# A nanobody against a phosphopantetheine-binding protein

## The starting design

The starting design is a nanobody that presents all three CDR loops to a phosphopantetheine-binding protein from Acidobacteriota, or possibly one domain of it. Every structure and outcome here is a computer prediction, with no laboratory measurement behind it.

Target: MVADRLPPPAAREVEDRIMDFVRRELLSPEVNVDREDDLLSGDLLDSVAVLRLAAFVEEEFEFKIQPADFVIENFQNVAVLADYVQRASGR

Starting binder: QVKLEESGGGSVQTGGSLRLTCAASGRTDSIYAVGWFRQAPGKEREFVSGIYVNLGITGYADSVKGRFTISRDNAKNTVDLQMNSLKPEDTAIYYCAARSRLGPDSEEELYDYWGQGTQVTVSS

Backbone model:
Amino acid sequence: MVADRLPPPAAREVEDRIMDFVRRELLSPEVNVDREDDLLSGDLLDSVAVLRLAAFVEEEFEFKIQPADFVIENFQNVAVLADYVQRASGR
Amino acid sequence: QVKLEESGGGSVQTGGSLRLTCAASGRTDSIYAVGWFRQAPGKEREFVSGIYVNLGITGYADSVKGRFTISRDNAKNTVDLQMNSLKPEDTAIYYCAARSRLGPDSEEELYDYWGQGTQVTVSS
């Protein structure tokens, strides 16, 4: 089955690594989160957790998040953050 | 570089209120967050409150939650700390600081720019 052997899209790899970090390091074990769940306006991530997430992204994907990009549009959920990271890290 | 100037400090009785202002100038487009720290005599400097200047999310030390409110005026490039229900334990020099690096909120080392400090005294 030829389709089964294609590599996953790069955006899914970025998203999976971000989601894994969020679930294991930033949230309580009983909290369920999906890729489009709002991380910021709910009580899911506090201000320290948002910085930890940003620091993880910089280290894991080896780029610097510019201050102008540290905005709701890029950090509101895992899906948009992954999309931003893929574009900004210059794959 | 970035220059920070605090204002609004002073003396107040227990239960009173004060509003501190941090005015930022210079290359403020390089700043991720502004924070307030305080240092009481004989104690280490501690985080009080912070705000991510573009993201808008705020954070507070447990000892001030519900009493202090941090806010930003984008047009004026100022960050204010409204301090209500003040206690003698809030007596300290309050410093405004700005960070040009990401990392945990509580890490003072990530704050590259500091104001001179403003004294807050809360009498019983």

Numbering is sequential along each chain, with no antibody scheme. In CDR1, binder Y32 lies along target K64, I65, Q66, P67 and F70 and hydrogen-bonds to the I65 backbone. In CDR2, Y52 rests on target L51 and F70, and N54 hydrogen-bonds to the target backbone at P67. Binder L55 covers target F70, V71 and I72, while binder I57 meets target S47 and V50. In CDR3, L102 sits against target E58, I65 and F70, and D105 against target L51.

Each mutant is compared with the baseline, the best design so far. All substitutions are in the binder.

## Y32->N

According to the model, Y32->N likely diminishes binding greatly. The mutant has no reliable placement on the target. Asparagine can form hydrogen bonds, but is probably too short to replace both the ring lying along target K64 to P67 and its bond to the I65 backbone.

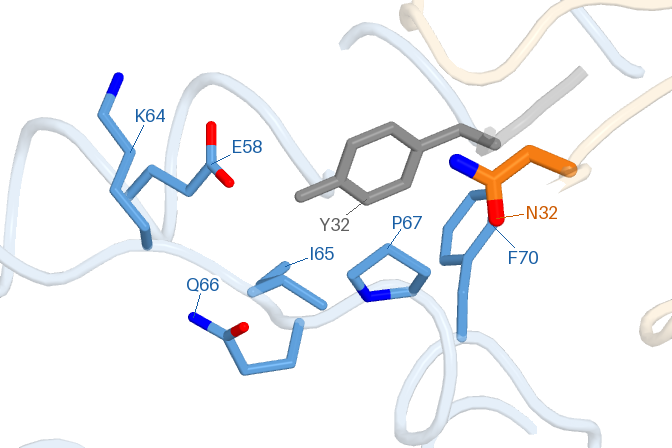
Y32->N near target K64 to P67 and F70, with the old side chain gray, the new one orange and target residues blue. The close-ups each come from a single predicted structure, whose polar contacts are dashed; the description keeps to bonds found in a majority of the models.

## I31->V + L102->K + G103->V

If I31->V + L102->K + G103->V goes ahead, the baseline remains by far the better predicted binder. The model cannot dock this mutant with confidence. Binder I31 and G103 only graze target P67 and L51, respectively, whereas lysine at 102 brings charge toward the nonpolar target I65 and F70. That makes it a plausible cause, though the substitutions cannot be separated.

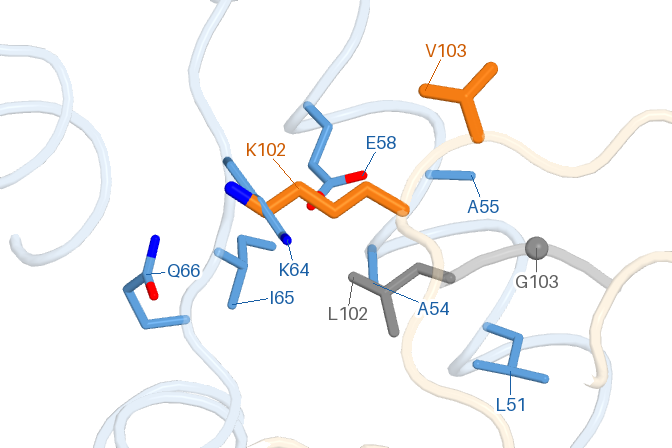
L102->K + G103->V laid onto the baseline pose, near target L51, A54, E58 and I65.

## Y32->E

With Y32->E, predicted affinity falls sharply. No dependable pose emerges, despite the positive charge of nearby target K64. Like asparagine, glutamate lacks the broad ring and its hydroxyl, which suggests that polarity alone is not enough here.

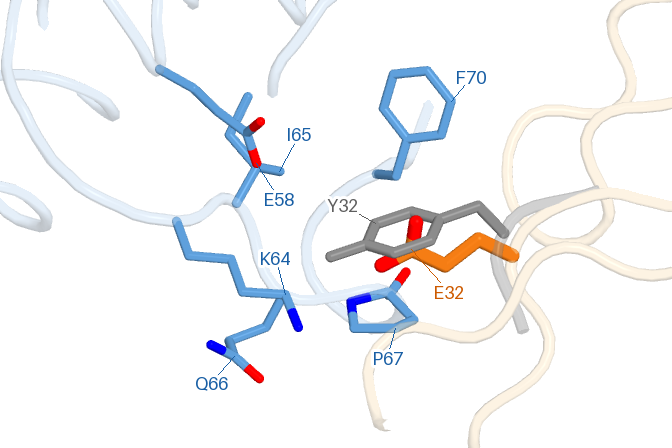
Y32->E laid onto the baseline pose, beside target K64 to P67 and F70.

## I57->G

With I57->G, modelled binding weakens greatly. The binder's position becomes uncertain. Glycine removes the side chain that meets target S47 and V50, and it also gives the CDR2 backbone more freedom. Either effect could contribute.

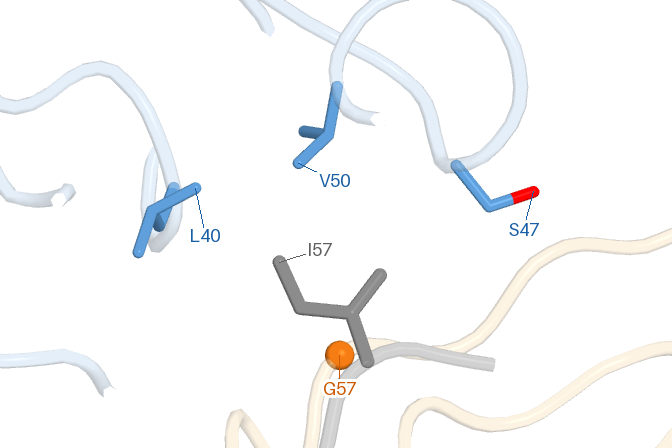
I57->G near target L40, S47 and V50.

## N54->F

Modelling suggests that, upon N54->F, the binder loses much of its affinity. No convincing complex forms. Proline has no backbone NH, so binder N54 presumably donates its hydrogen bond to the carbonyl of target P67. Phenylalanine has no side-chain donor and needs more room.

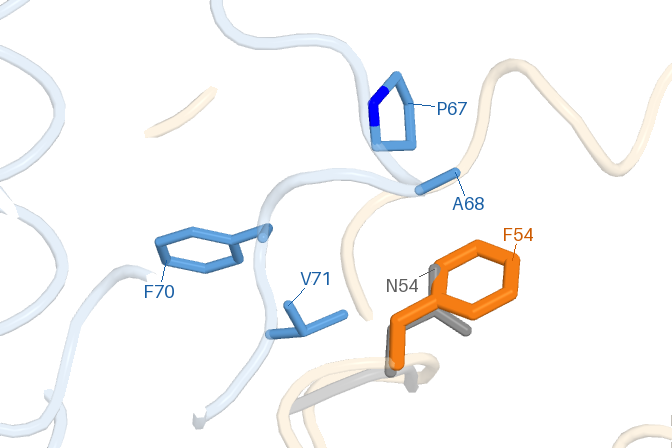
N54->F beside target P67, A68, F70 and V71.

## Y52->W + N54->H

By the model's account, Y52->W + N54->H likely diminishes binding. The mutant's pose is unresolved. Tryptophan enlarges the ring against target L51 and F70, and histidine changes the geometry available for bonding to target P67. Crowding is possible, but neither substitution can be blamed alone.

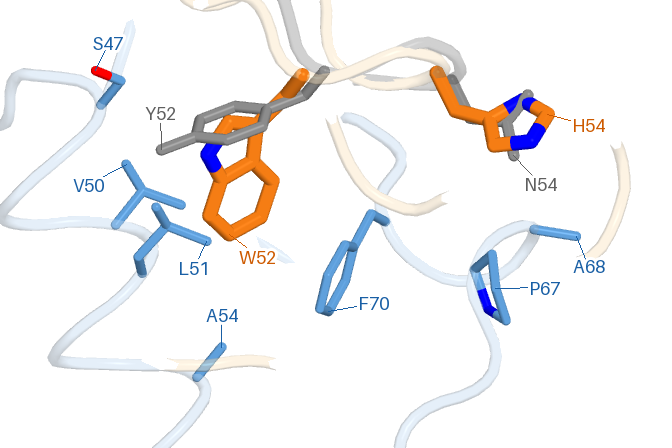
Y52->W + N54->H near target L51, P67 and F70.

## P104->S + D105->W

With P104->S + D105->W in place, the baseline is roughly matched as a predicted binder. Serine brushes target L51 just as proline does. Tryptophan trades the aspartate's contact with L51 for a hydrogen bond to target S47. A new hydrogen bond need not bring a net gain, and the baseline stays.

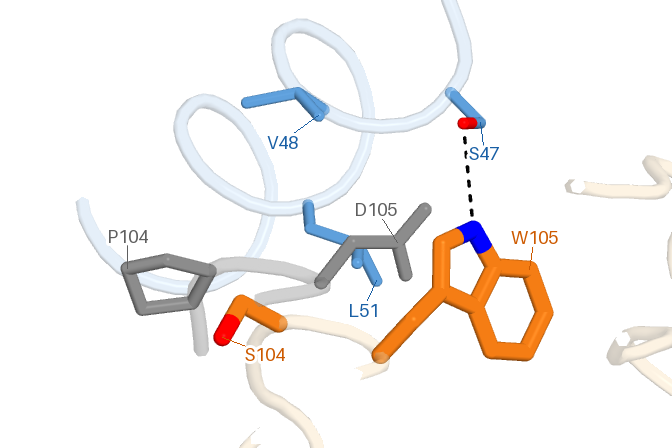
P104->S + D105->W near target S47, V48 and L51.

## L102->F

With L102->F, computed affinity falls. The model finds no trustworthy arrangement of the pair. Phenylalanine keeps this CDR3 position hydrophobic, but its rigid ring may not fit where leucine nestles against target E58, I65 and F70.

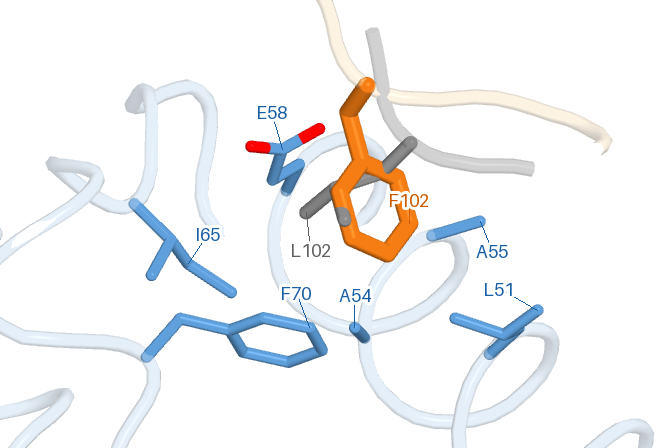
L102->F among target L51, A54, E58, I65 and F70.

## L102->V

With L102->V, predicted binding weakens. Again the pose is uncertain. Valine is shorter and branches nearer the backbone, so it may fall short of target I65 and F70. Since larger and smaller nonpolar residues both lose ground, leucine's shape seems to matter.

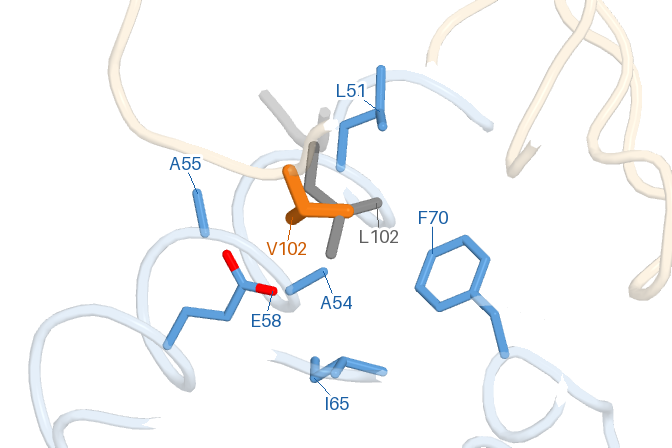
L102->V among target L51, A54, E58, I65 and F70.

## L55->F + R101->G

The modelling indicates that, upon L55->F + R101->G, the binder gains a great deal of affinity. Binder F55 keeps leucine's contacts with target F70, V71 and I72, extends to V50 and F75, and makes a backbone-to-backbone hydrogen bond with F70. Position 101 has no lasting target contact before or after.

Elsewhere, binder I57 picks up target L51 and F70, the backbone hydrogen bond between binder S100 and target K64 appears, and binder Y32 leaves F70. Fuller coverage of a hydrophobic patch is a likely explanation, though this pair does not isolate it. Both substitutions enter the baseline.

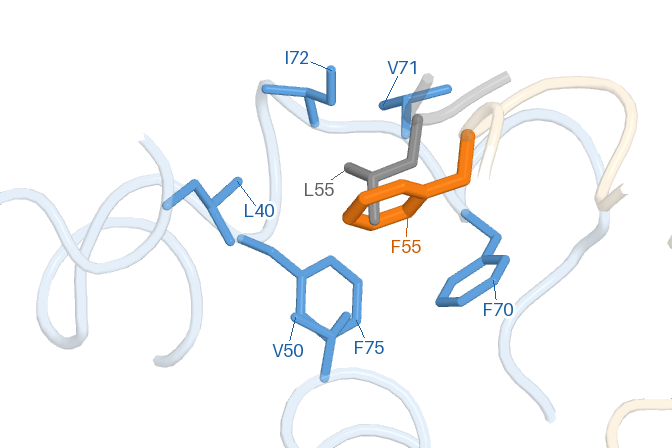
L55->F among target L40, V50, F70, V71, I72 and F75.

## Y52->E

From what the model says, Y52->E likely diminishes binding severely. Glutamate still touches target F70 but loses L51, as does binder I57. New contacts of binder F55 with target L40 and binder L102 with target A54 do not compensate. A carboxylate is probably costly on the nonpolar surface that tyrosine covers.

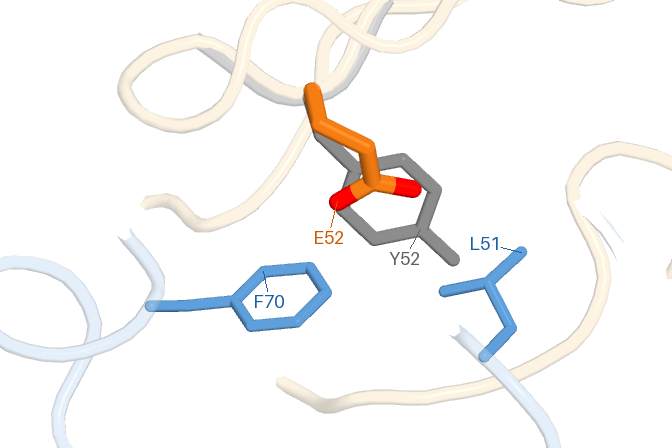
Y52->E beside target L51 and F70.

## D105->L

Once D105->L is made, the baseline is outperformed in predicted binding. In this background, neither aspartate nor leucine at this CDR3 position touches the target consistently. Binder F55 gains a contact with target L40, but the contacts offer no direct explanation for the improvement. L105 is carried forward.

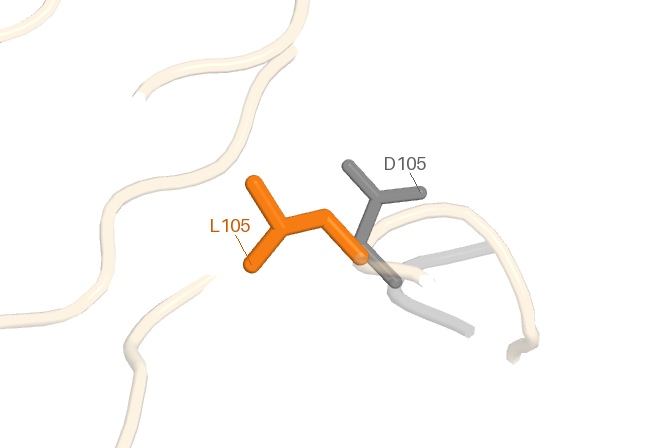
D105->L, with no target residue close enough to be drawn.

## F55->L

With F55->L, modelled affinity drops steeply. Leucine retains target F70, V71 and I72 and the backbone hydrogen bond, but gives up L40, V50 and F75. Binder I57 also loses target F70, while binder Y32 regains it and binder P104 settles on target L51. This reversion isolates position 55 and suggests that the ring's reach is what counts, since the hydrogen bond survives.

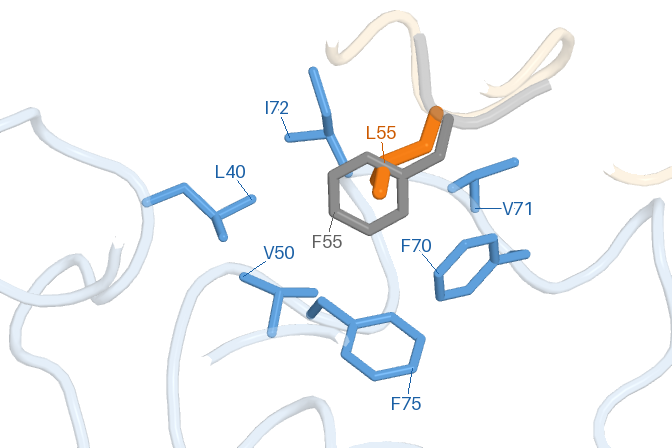
F55->L among target L40, V50, F70, V71, I72 and F75.

## S30->H + F55->L

With S30->H + F55->L, computed binding weakens greatly. In CDR1, histidine only skims target P67, as serine does. Binder L55 again misses target L40, V50 and F75, I57 loses target F70, and P104 gains target L51. The reversion is probably sufficient to explain the loss.

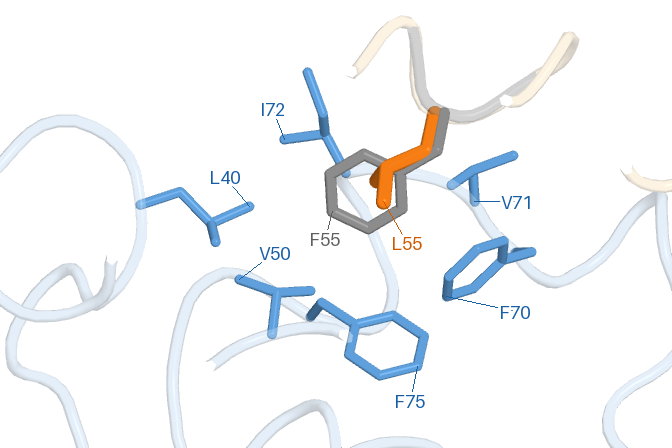
F55->L in the double mutant, near target L40, V50, F70 and F75.

## I31->D + F55->P

Modelling suggests that I31->D + F55->P costs the binder much of its affinity. The mutant cannot be placed reliably. Aspartate adds charge at the fringe near target P67, while proline removes the aromatic ring and the backbone NH, which may serve the bond to target F70. Proline is the likelier cause, but is not tested alone.

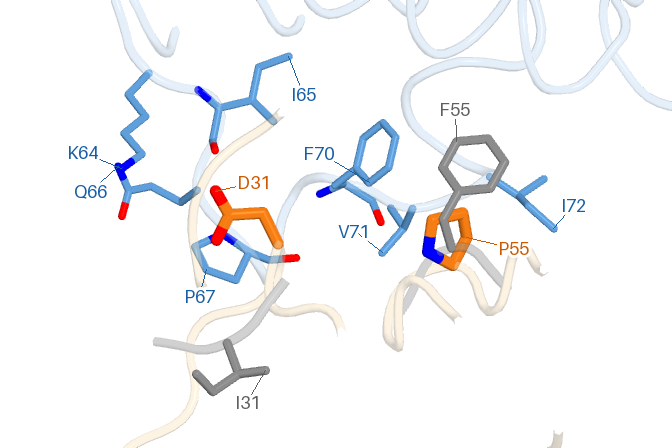
I31->D + F55->P laid onto the baseline pose, near target P67, F70, V71 and I72.

## N54->D

According to the model, N54->D likely diminishes binding greatly. No credible pose remains. Aspartate is nearly the same size as asparagine, but its charged carboxylate cannot donate to the carbonyl of target P67. Together with the phenylalanine mutant, this points to a need for a well-placed donor.

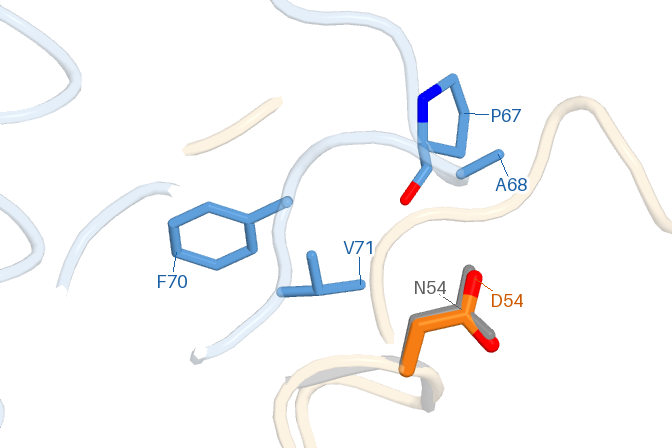
N54->D beside target P67, A68, F70 and V71.

## Y32->K + Y52->F + F55->P

If Y32->K + Y52->F + F55->P goes ahead, the baseline is expected to remain much the better binder. The docking is again uncertain. Lysine replaces the ring beside target K64, phenylalanine drops a hydroxyl near target L51, and proline removes the ring from the patch around target F75. The mild change at 52 cannot be judged in such company.

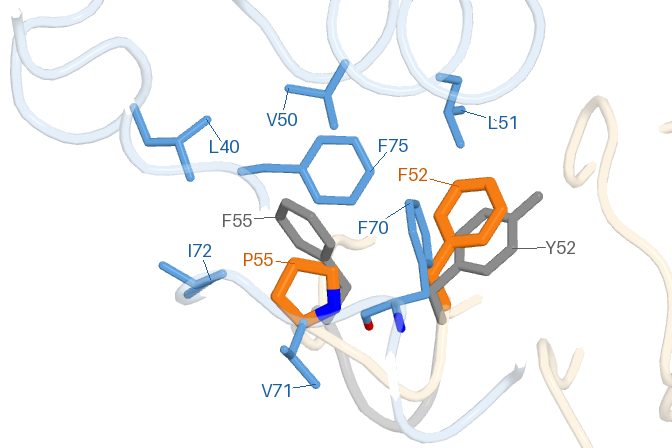
Y52->F + F55->P laid onto the baseline pose, near target V50, L51, F70 and F75.

## I57->A + R99->S + L110->D

With I57->A + R99->S + L110->D, predicted affinity rises. Alanine only grazes target S47, giving up isoleucine's packing against S47, V50, L51 and F70. CDR3 positions 99 and 110 have no persistent target contact in either form. Binder L102 gains target L51, but Y32 loses its packing on target I65, and the S100 bond to target K64 disappears.

These contacts do not explain the gain, and no single substitution can claim it. Alanine's acceptability here hints that the earlier glycine may have loosened the backbone, although the backgrounds differ. All three substitutions are kept.

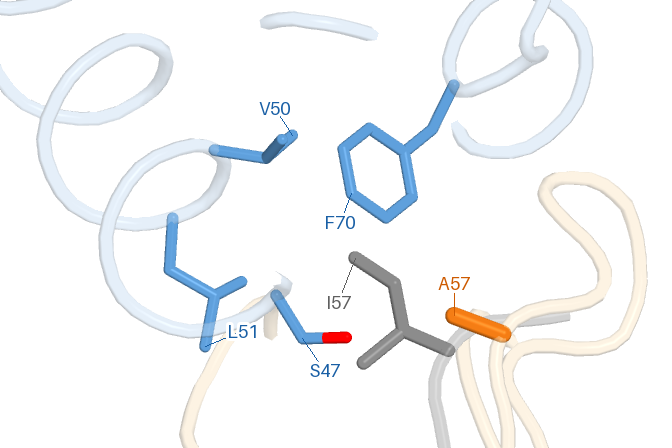
I57->A near target S47, V50, L51 and F70.

## What this target wants

The best design overall carries L55->F + I57->A + R99->S + R101->G + D105->L + L110->D. It is predicted to bind far better than the start, with a confidently modelled interface.

Final binder: QVKLEESGGGSVQTGGSLRLTCAASGRTDSIYAVGWFRQAPGKEREFVSGIYVNFGATGYADSVKGRFTISRDNAKNTVDLQMNSLKPEDTAIYYCAASSGLGPLSEEEDYDYWGQGTQVTVSS

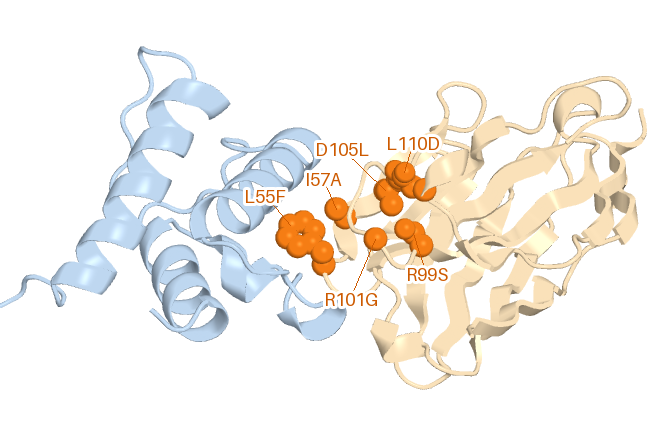
The final complex, with the target pale blue, the binder pale orange and side chains that differ from the start as orange spheres.

The predictions favor nonpolar packing around target F70, which binder Y52, F55 and L102 all touch. At binder position 55 they favor phenylalanine, whose ring spans target L40, V50, F70, V71, I72 and F75 while its backbone bonds to F70. Tyrosine at 52 and leucine at 102 cover target L51 and F70. Binder Y32 and N54 add hydrogen bonds to the target backbone at I65 and P67, respectively, with Y32 also resting on Q66 and P67.

Positions 57 and 105 appear more permissive: the best design has alanine and leucine there. The predictions argue against glycine at 57, leucine at 55, asparagine or glutamate at 32, glutamate at 52, aspartate or phenylalanine at 54, and valine or phenylalanine at 102. Overall, they favor closely fitting hydrophobic side chains and hydrogen bonds to the target backbone, with charge kept off the central patch.